Target, an endonuclease from Bacteroidota (possibly one domain of it): MSHYVYIIQSLIDFSFYKGYSADPVKRLKQHNEGDCHYSSTKTPWKLVYVELCNSKPEALKREKALKKYSHAQIENLIASSKNIIRKFISN
Binder, a nanobody of 116 residues, as it starts: EVQLVESGGGLVQAGGSLGLSCSASGLTISIESMGWYRQAPGKQREFVARINTSGKTYYADTVKGRFTISRDNAKNTVYLQMNSLKPEDTAVYYCSSIGLFGEVYWGQGTLVTVSS

Predicted starting complex, target first:
């Protein structure tokens, strides 16, 4: 089972949301359906960052750390070689 | 080609009502997350209402109890009924679709002006 941390960006206010999932694309769909209370008013969301973690505990630690990153730190992360988003975007 | 065409905008007095329609072609609204957004001059586009693929509805706090989103799958059309309108509701209203993989389409917008 794969353990990913992911970041999505609101197309309305450009804020970031950080999460953990085994399936970041399915999680994006859930956010855009409005099924996630804290993200429902900022749809549409787009997937901007995916990082593979070695284990669930490591992924949860990484998610927690990413929630403390500044907006600028997140932008740098998105542009970095750690970002494996190309494996998840078909277009 | 996907097209979303809004209609029903216009001038209305505060306290009044107005119904918006969004006619879709090139996609099937029952399998998309459909929504209404608005943008007032000089402001960011903001969420108004959504009807998702399961038919569940969501509203911005500023419009709850006054606005109702609905759809007619046979006509491939989404509606926004706006009641108890306020000058603060003045904006260009946009219909939007969000596909399974996050692909987003926007309509051209319809202007709603609420006079005091």
């Amino acid at each position: 089972m794969s353990h990913y941390v992911y970041i999505i960006q609101s197309l309305i206010d450009f804020s970031f949301y950080k999460g953990y999932s085994a399936d970041p694309v399915k999680r994006l769909k859930q956010h855009n359906e409005g099924d996630c209370h804290y993200s429902s008013t900022k749809t549409p969301w787009k997937l901007v960052y995916v990082e593979l973690c070695n284990s669930k505990p490591e992924a949860l630690k990484r998610e927690k750390a990413l929630k403390k990153y500044s907006h600028a730190q997140i932008e740098n992360l998105i542009a970095s070689s750690k970002n494996i988003i190309r494996k998840f975007i078909s277009n | 080609e996907v097209q979303l065409v809004e209609s029903g905008g216009g001038l209305v007095q505060a306290g009044g009502s107005l119904g918006l329609s969004c006619s879709a072609s090139g996609l099937t609204i029952s399998i998309e997350s459909m929504g209404w957004y608005r943008q007032a001059p000089g402001k960011q586009r903001e969420f108004v209402a959504r009807i998702n693929t399961s038919g569940k509805t969501y509203y911005a706090d500023t419009v709850k109890g006054r606005f109702t989103i609905s759809r007619d799958n046979a006509k491939n059309t989404v509606y926004l009924q706006m009641n108890s309108l306020k000058p603060e509701d003045t904006a260009v209203y946009y219909c939007s679709s969000i596909g399974l993989f996050g692909e987003v389409y926007w309509g051209q917008g319809t202007l709603v002006t609420v006079s005091s």

The site on the target is a patch of helix and loop. It includes acidic Glu33 and Asp35, positively charged Lys29, a greasy area around Leu11 and Pro44, and the polar Thr41 and Thr43. On the binder, Arg50, Asn52, Thr53 and Tyr58 of CDR2 face the acidic side. Ile98, Leu100, Phe101 and Val104 of CDR3 cover Asn32, Pro44, Lys29, Val25 and Leu11. From the framework, Tyr37, Gln44, Phe47 and Trp106 add contacts around Ile12, Asp13, Thr41, Thr43 and Pro44.

Structures and binding effects alike are computed with a model, not measured, so whether any of these designs really binds is unknown. Numbers run sequentially along each chain, not by an antibody scheme. Each candidate is compared with the template, the best design so far.

What happens if CDR2 takes p.Tyr58Arg and CDR3 takes p.Phe101Leu? In the template, Tyr58 packs against the target's Gly34 and hydrogen-bonds to Asp35, while Phe101 packs against Val25.
Result: the candidate is predicted to bind much more weakly, and the template stays. The new side chains have no reliable modelled position. Arg58 should suit acidic Asp35 on charge, so the contacts leave the drop unexplained.

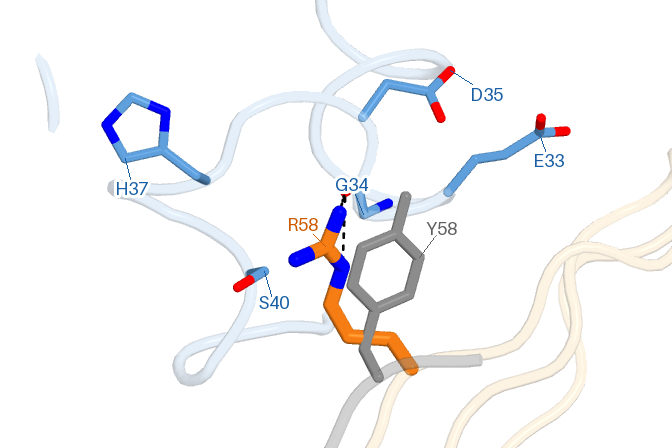
Close-up of p.Tyr58Arg near the target's Glu33, Gly34 and Asp35, with the old side chain gray, the new one orange and target residues blue. Only one of the repeated predictions is pictured each time, with dashes for its possible hydrogen bonds; the description keeps to bonds found in a majority of the models.

Can two small polar residues change, with p.Ser33Thr in CDR1 and p.Ser54Asn in CDR2? Ser33 hydrogen-bonds to the backbone of the target's Asn32; Ser54 only grazes Glu33.
Result: this one is expected to be a weaker binder, so the template is kept. The model gives no trustworthy placement for either residue. Thr keeps the hydroxyl of Ser but is larger, and that extra bulk may be unwelcome at position 33.

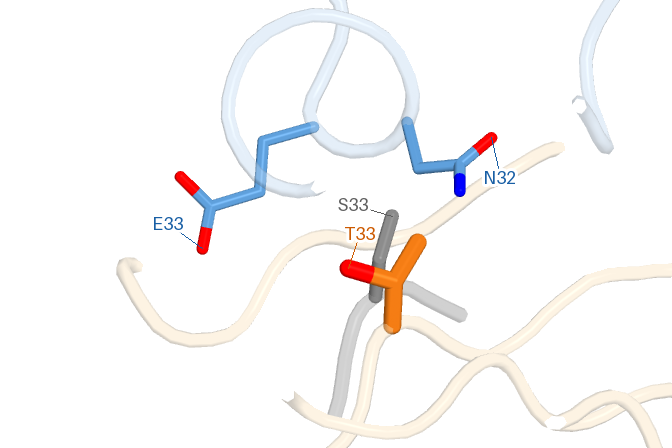
Close-up of p.Ser33Thr beside the target's Asn32 and Glu33.

How does CDR2 respond to p.Asn52Lys with p.Tyr58Leu? Asn52 packs on the target's Glu33 and hydrogen-bonds to its backbone and to Asp35. Tyr58 packs on Gly34 and also hydrogen-bonds to Asp35.
Result: predicted affinity decreases, and the template does not change. No new contacts can be read with confidence. A positive Lys52 near two acids looks favorable on charge, so charge does not account for the loss.

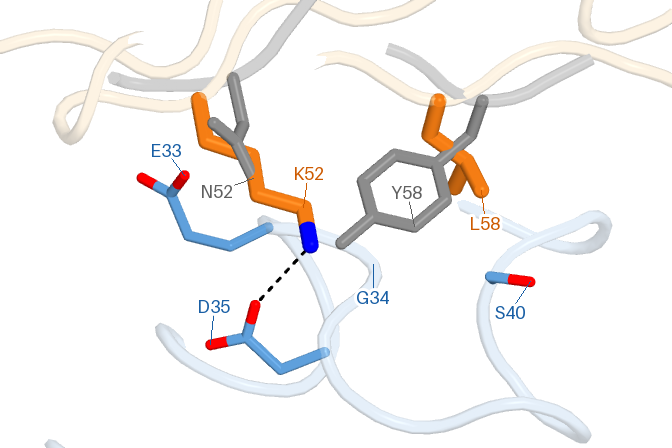
Close-up of p.Asn52Lys and p.Tyr58Leu near the target's Glu33, Gly34 and Asp35.

What if the same two positions take p.Asn52Asp and p.Tyr58Lys? The template's Asn52 and Tyr58 make the contacts with Glu33, Gly34 and Asp35 just described.
Result: the candidate is expected to be a much weaker binder; the template stands. The modelled placement is too uncertain to interpret in detail. One likely problem is that Asp52 brings a negative charge towards the target's own acids, Glu33 and Asp35.

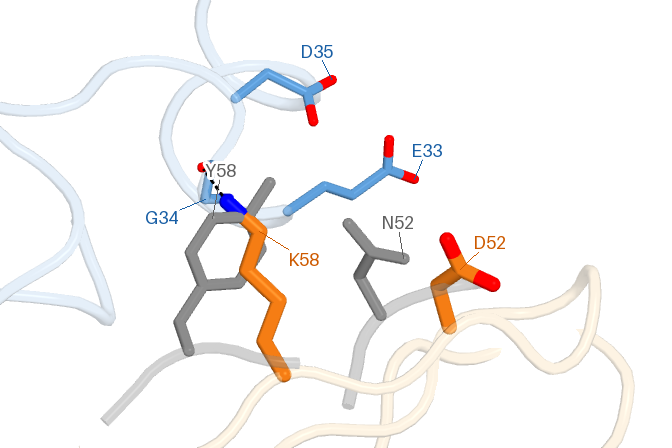
Close-up of p.Asn52Asp and p.Tyr58Lys near the target's Glu33, Gly34 and Asp35.

Can CDR3 accept p.Leu100Phe together with p.Gly102Pro? Leu100 packs on the target's Lys29, and Gly102 lightly brushes Leu28 and Asn32.
Result: predicted affinity decreases sharply, so the template is retained. Neither new residue is placed reliably. Gly is the most flexible residue and Pro the most rigid, so the swap at 102 may disturb the loop, though the pair cannot be separated.

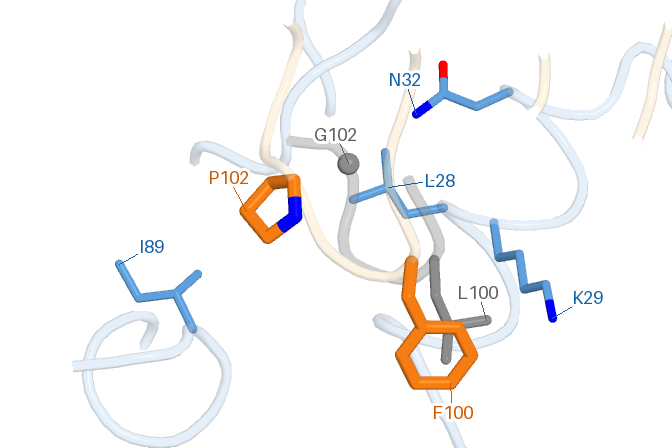
Close-up of p.Leu100Phe and p.Gly102Pro near the target's Lys29, Leu28 and Asn32.

What do p.Ser33Met, p.Gly102Ser and p.Val104Tyr do together? Ser33 hydrogen-bonds to the backbone of the target's Asn32, Gly102 has slight contact with Leu28 and Asn32, and Val104 packs on Leu11 and Pro44.
Result: the triple replacement is predicted to bind far more weakly, leaving the template in place. Its contacts cannot be assigned. Tyr is much larger than Val, which may be too much for the space at 104, but any of the three could contribute.

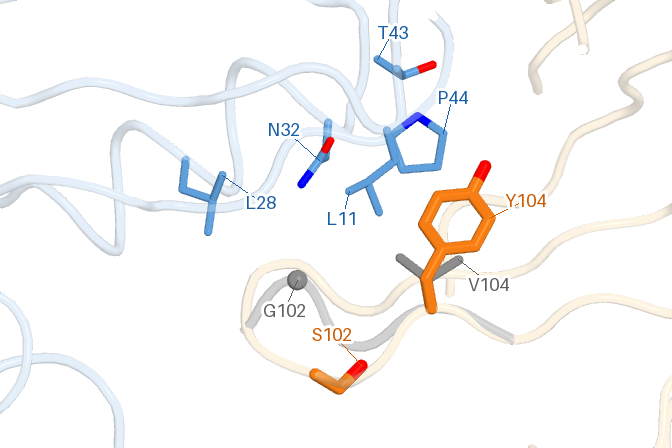
Close-up of p.Val104Tyr and p.Gly102Ser, laid onto the template's pose, near the target's Leu11, Pro44 and Asn32.

How does the interface take p.Arg50His in CDR2 with p.Ile98His and p.Phe101Gly in CDR3? Arg50 packs on the target's Glu33 and hydrogen-bonds to Thr43; Ile98 packs on Asn32 and Pro44; Phe101 packs on Val25.
Result: a weaker binder is expected, and the template remains. The new arrangement is not modelled with confidence. His is shorter than Arg and usually uncharged, so it is probably a poorer partner for Glu33.

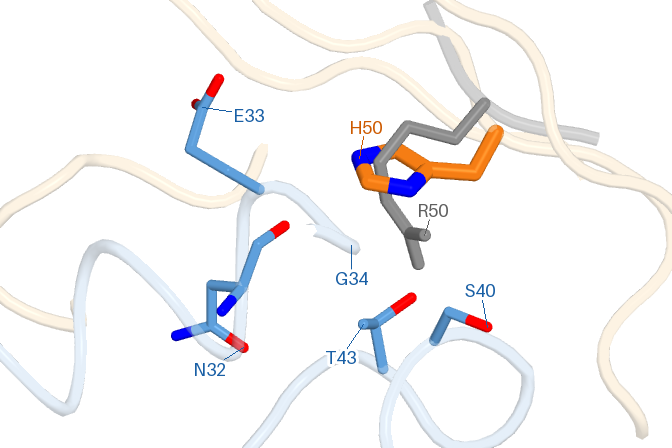
Close-up of p.Arg50His near the target's Glu33 and Thr43.

What follows from p.Thr53Lys in CDR2 with p.Gly102Phe and p.Val104Tyr in CDR3? Thr53 packs on the target's Glu33 and hydrogen-bonds to it through both backbone and side chain. Gly102 skims Leu28 and Asn32, and Val104 packs on Leu11 and Pro44.
Result: the candidate is predicted to bind much more weakly, so it is set aside. No dependable contacts emerge. The two large aromatic rings in CDR3 may simply need more room than Gly and Val did.

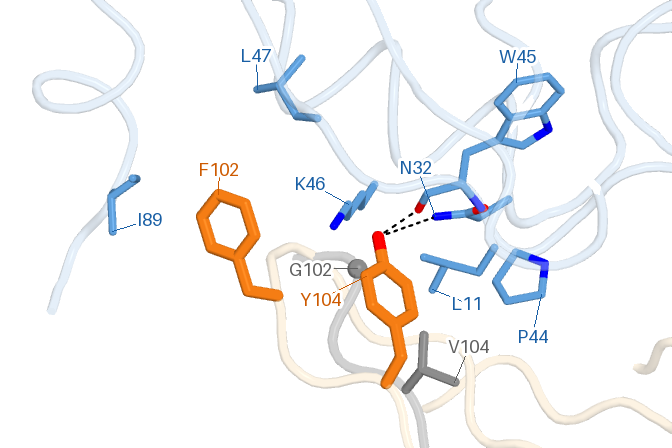
Close-up of p.Val104Tyr and p.Gly102Phe near the target's Leu11, Pro44 and Asn32.

Does the template tolerate p.Ile31Ala in CDR1 and p.Asn52Thr in CDR2? Ile31 has no lasting contact with the target, whereas Asn52 packs on Glu33 and hydrogen-bonds to its backbone and to Asp35.
Result: predicted affinity falls by a large margin, and the template holds. The side chains have no clear modelled position. Ile31 does not touch the target and Thr is still polar, so the contacts do not explain so large an effect.

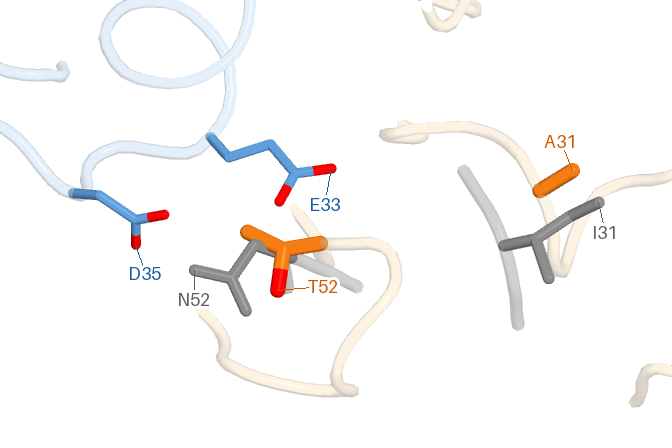
Close-up of p.Asn52Thr and p.Ile31Ala near the target's Glu33 and Asp35.

What if p.Tyr58Asn in CDR2 joins p.Leu100Val and p.Phe101Arg in CDR3? Tyr58 packs on the target's Gly34 and hydrogen-bonds to Asp35, Leu100 packs on Lys29, and Phe101 packs on Val25.
Result: the candidate is predicted to bind more tightly and becomes the new template, carrying Asn58, Val100 and Arg101. Asn58 has only faint contact with Glu33 and Gly34, and Val100 keeps the packing on Lys29. Arg101 hydrogen-bonds to the backbone of Phe88, and Arg50 now packs on Gly34. The new polar bond from Arg101, which Phe could not make, may help, but the three replacements are not separated.

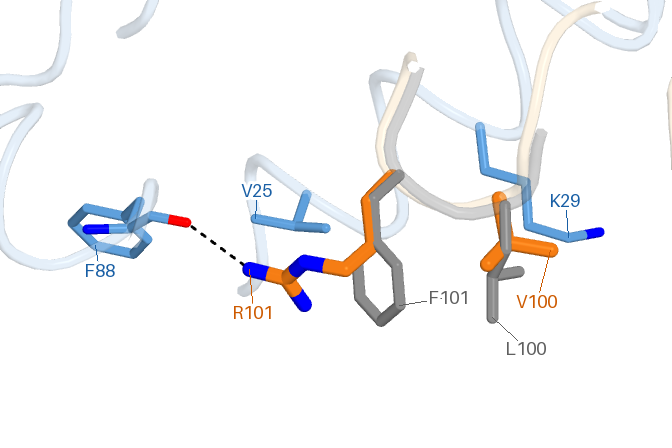
Close-up of p.Phe101Arg and p.Leu100Val near the target's Phe88, Val25 and Lys29.

Can this template take p.Thr53Lys, p.Arg101Tyr and p.Val104Phe? Thr53 packs on and hydrogen-bonds to the target's Glu33, Arg101 hydrogen-bonds to the backbone of Phe88, and Val104 packs on Leu11 and Pro44.
Result: it is expected to be a far weaker binder, and the template is unchanged. The model does not commit to new contacts. Phe is considerably larger than Val, so crowding at 104 is one plausible cause among three replacements.

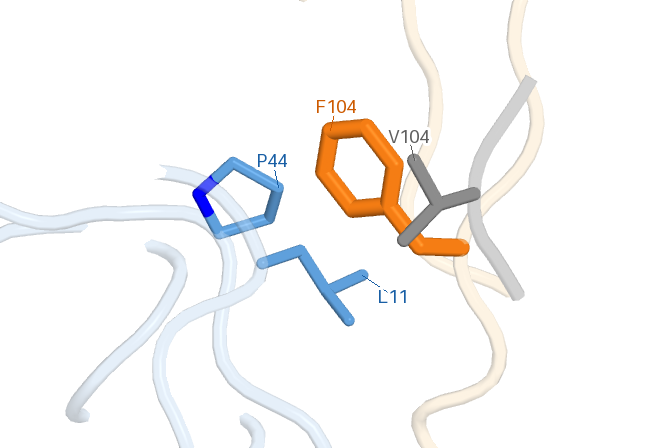
Close-up of p.Val104Phe near the target's Leu11 and Pro44.

What do p.Ser54Asp in CDR2 and p.Val100Leu in CDR3 change? Ser54 just reaches the target's Glu33, and Val100 packs on Lys29.
Result: predicted affinity is about the same, so the template is not replaced. Asp54 makes no lasting contact, while Leu100 packs on Lys29 as Val did. Elsewhere, Arg50 gains a hydrogen bond to the backbone of Asn32 but loses its packing on Gly34; Ser33 loses its bond to Asn32, and Thr53 its backbone bond to Glu33. Val and Leu are similar greasy side chains, which fits the small effect.

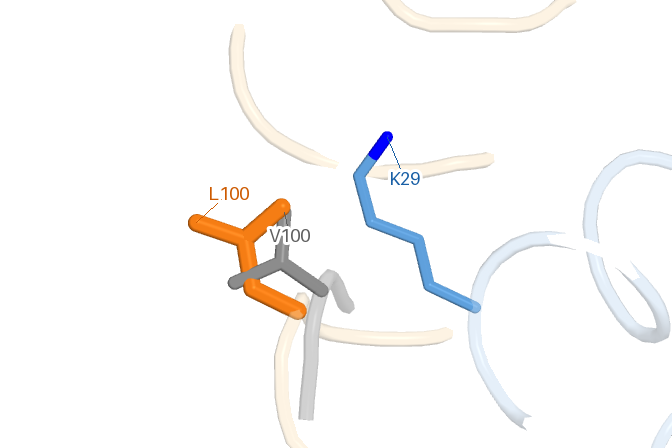
Close-up of p.Val100Leu beside the target's Lys29.

What is the effect of p.Arg101Phe with p.Gly102Thr, side by side in CDR3? Arg101 hydrogen-bonds to the backbone of the target's Phe88; Gly102 makes marginal contact with Leu28 and Asn32.
Result: much weaker binding is predicted, and the template stays put. The pose is too uncertain to list contacts. Phe has no polar group to replace the hydrogen bond of Arg101, though Thr102 may also be at fault.

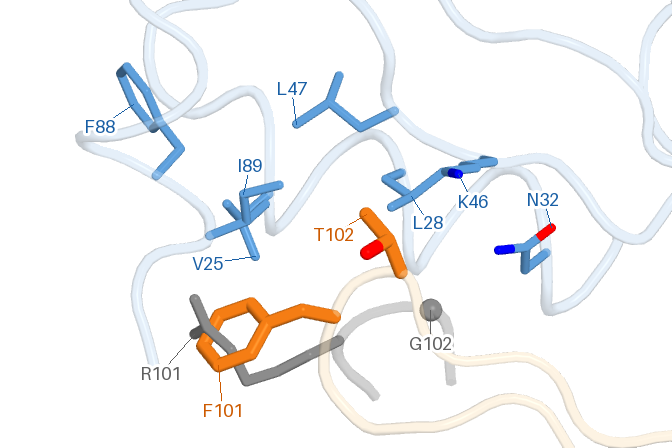
Close-up of p.Arg101Phe and p.Gly102Thr near the target's Phe88, Leu28 and Asn32.

How does CDR2 behave with p.Asn52Val and p.Thr53Ser? In this template Asn52 packs on the target's Glu33 and hydrogen-bonds to its backbone, while Thr53 packs on Glu33 and hydrogen-bonds through backbone and side chain.
Result: predicted affinity increases, and both replacements enter the template. Val52 still packs on Glu33, but Ser53 hardly meets it, and Arg50 loses packing on Gly34 and Thr43. Lys56 gains a salt bridge with Asp35; this pairing of opposite charges may outweigh the lost bonds.

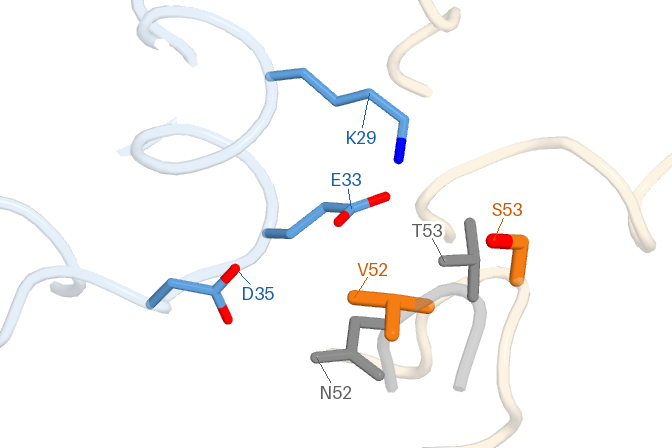
Close-up of p.Asn52Val and p.Thr53Ser near the target's Glu33 and Asp35.

Is there room in CDR3 for p.Ile98Phe and p.Gly102Arg? Ile98 packs on the target's Asn32 and Pro44, and Gly102 sits lightly against Leu28 and Asn32.
Result: the candidate is predicted to bind far more weakly, so the template is kept. No firm contacts are modelled for either residue. Both replacements are bulkier than what they replace, which may crowd the loop against the target.

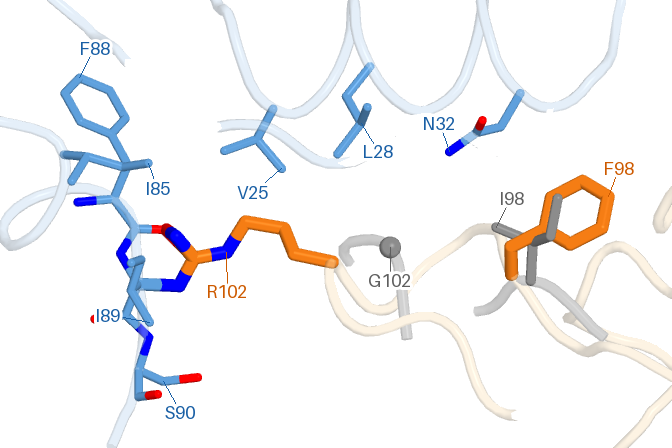
Close-up of p.Ile98Phe and p.Gly102Arg near the target's Asn32, Leu28 and Phe88.

Do p.Ile31Ser and p.Glu32Tyr in CDR1 matter, given that neither Ile31 nor Glu32 has a steady contact with the target?
Result: a stronger binder is expected, and Ser31 and Tyr32 join the template. Neither new residue makes a steady contact either, so the contacts do not explain the gain. An indirect effect within the binder is possible but not shown.

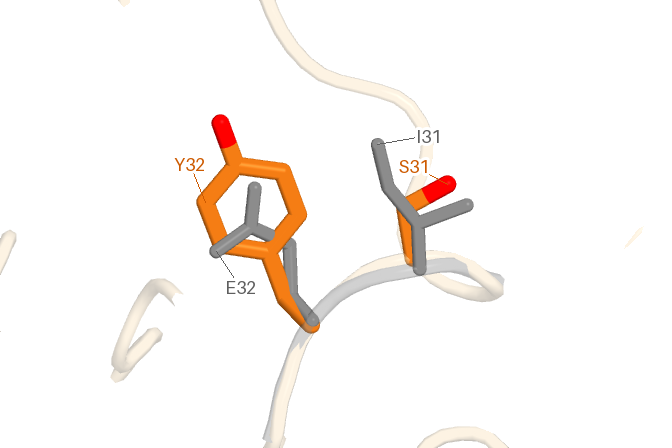
Close-up of p.Ile31Ser and p.Glu32Tyr, with no target residue near enough to be drawn.

What if the template takes p.Lys56Pro in CDR2 and p.Arg101Leu in CDR3? Lys56 hydrogen-bonds to the backbone of the target's Glu33 and forms a salt bridge with Asp35. Arg101 hydrogen-bonds to the backbone of Phe88.
Result: the candidate is predicted to bind more weakly, and the template survives. Pro56 has no steady contact, and Leu101 only grazes Val25, Leu28 and Ile89. Neither new side chain can form the polar bonds of the old one, a likely reason for the drop.

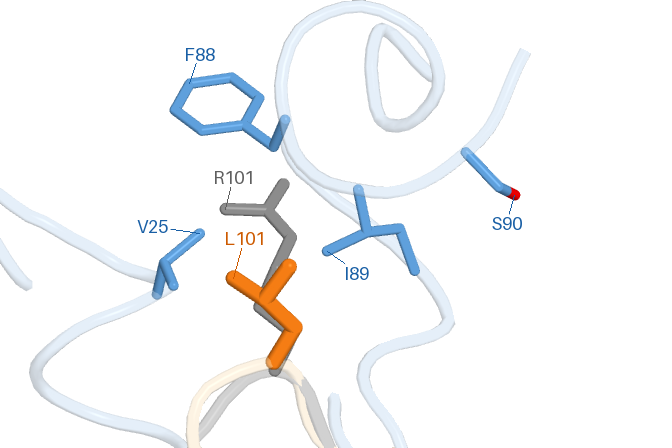
Close-up of p.Arg101Leu near the target's Phe88, Val25 and Ile89.

Can CDR3 become more polar through p.Ile98Gln and p.Val100Asp? Ile98 packs on the target's Asn32 and Pro44, and Val100 packs on Lys29.
Result: predicted affinity decreases greatly, and the template is not changed. Gln98 keeps the packing on Asn32 and Pro44. Asp100 still packs on Lys29 and adds a salt bridge with it, but lies close to Glu33, which is also negative. Arg50 gains a bond to the backbone of Asn32, while Lys56 loses its bond to that of Glu33. Repulsion between Asp100 and Glu33 may contribute.

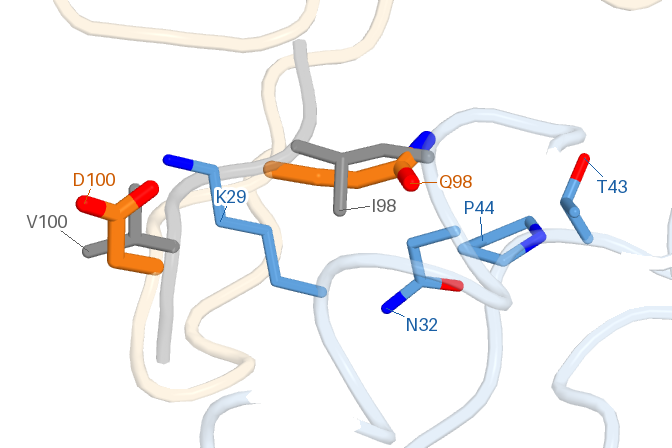
Close-up of p.Ile98Gln and p.Val100Asp near the target's Lys29, Asn32 and Pro44.

The best design is therefore the template with Ser31, Tyr32, Val52, Ser53, Asn58, Val100 and Arg101, and it is predicted to bind much more tightly than the starting nanobody: EVQLVESGGGLVQAGGSLGLSCSASGLTISSYSMGWYRQAPGKQREFVARIVSSGKTNYADTVKGRFTISRDNAKNTVYLQMNSLKPEDTAVYYCSSIGVRGEVYWGQGTLVTVSS

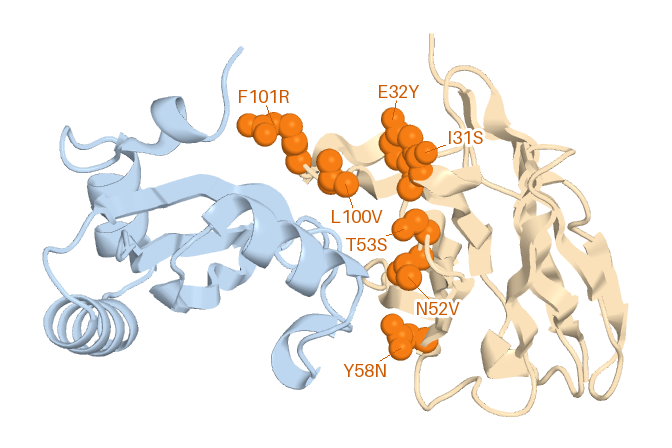
The whole complex, with the target pale blue, the binder pale orange and the side chains that differ from the start shown as orange spheres.

For this target, the predictions favor positive side chains facing the acidic patch: Arg50 by Glu33, and Lys56 by Asp35. Position 52 does well with Val packing on Glu33, while Asp there fares badly alongside a second replacement. In CDR3, a medium-sized greasy residue suits position 100, where Val and Leu look interchangeable against Lys29. Arg is the favored choice at 101, where it reaches the backbone of Phe88; Tyr, Phe and Leu all do worse in its place, though always with other replacements.

Ile98 and Val104 cover Pro44, and Val104 also covers Leu11. The predictions advise against Phe or Tyr at 104 and against replacing Gly102, since every candidate that does either is weaker, but none tests those changes alone. Tyr37, Gln44, Phe47 and Trp106 complete the interface and are never varied, so keeping them is the cautious choice. CDR1 is a reminder that residues without target contacts can still shift the prediction, for reasons the contacts do not reveal.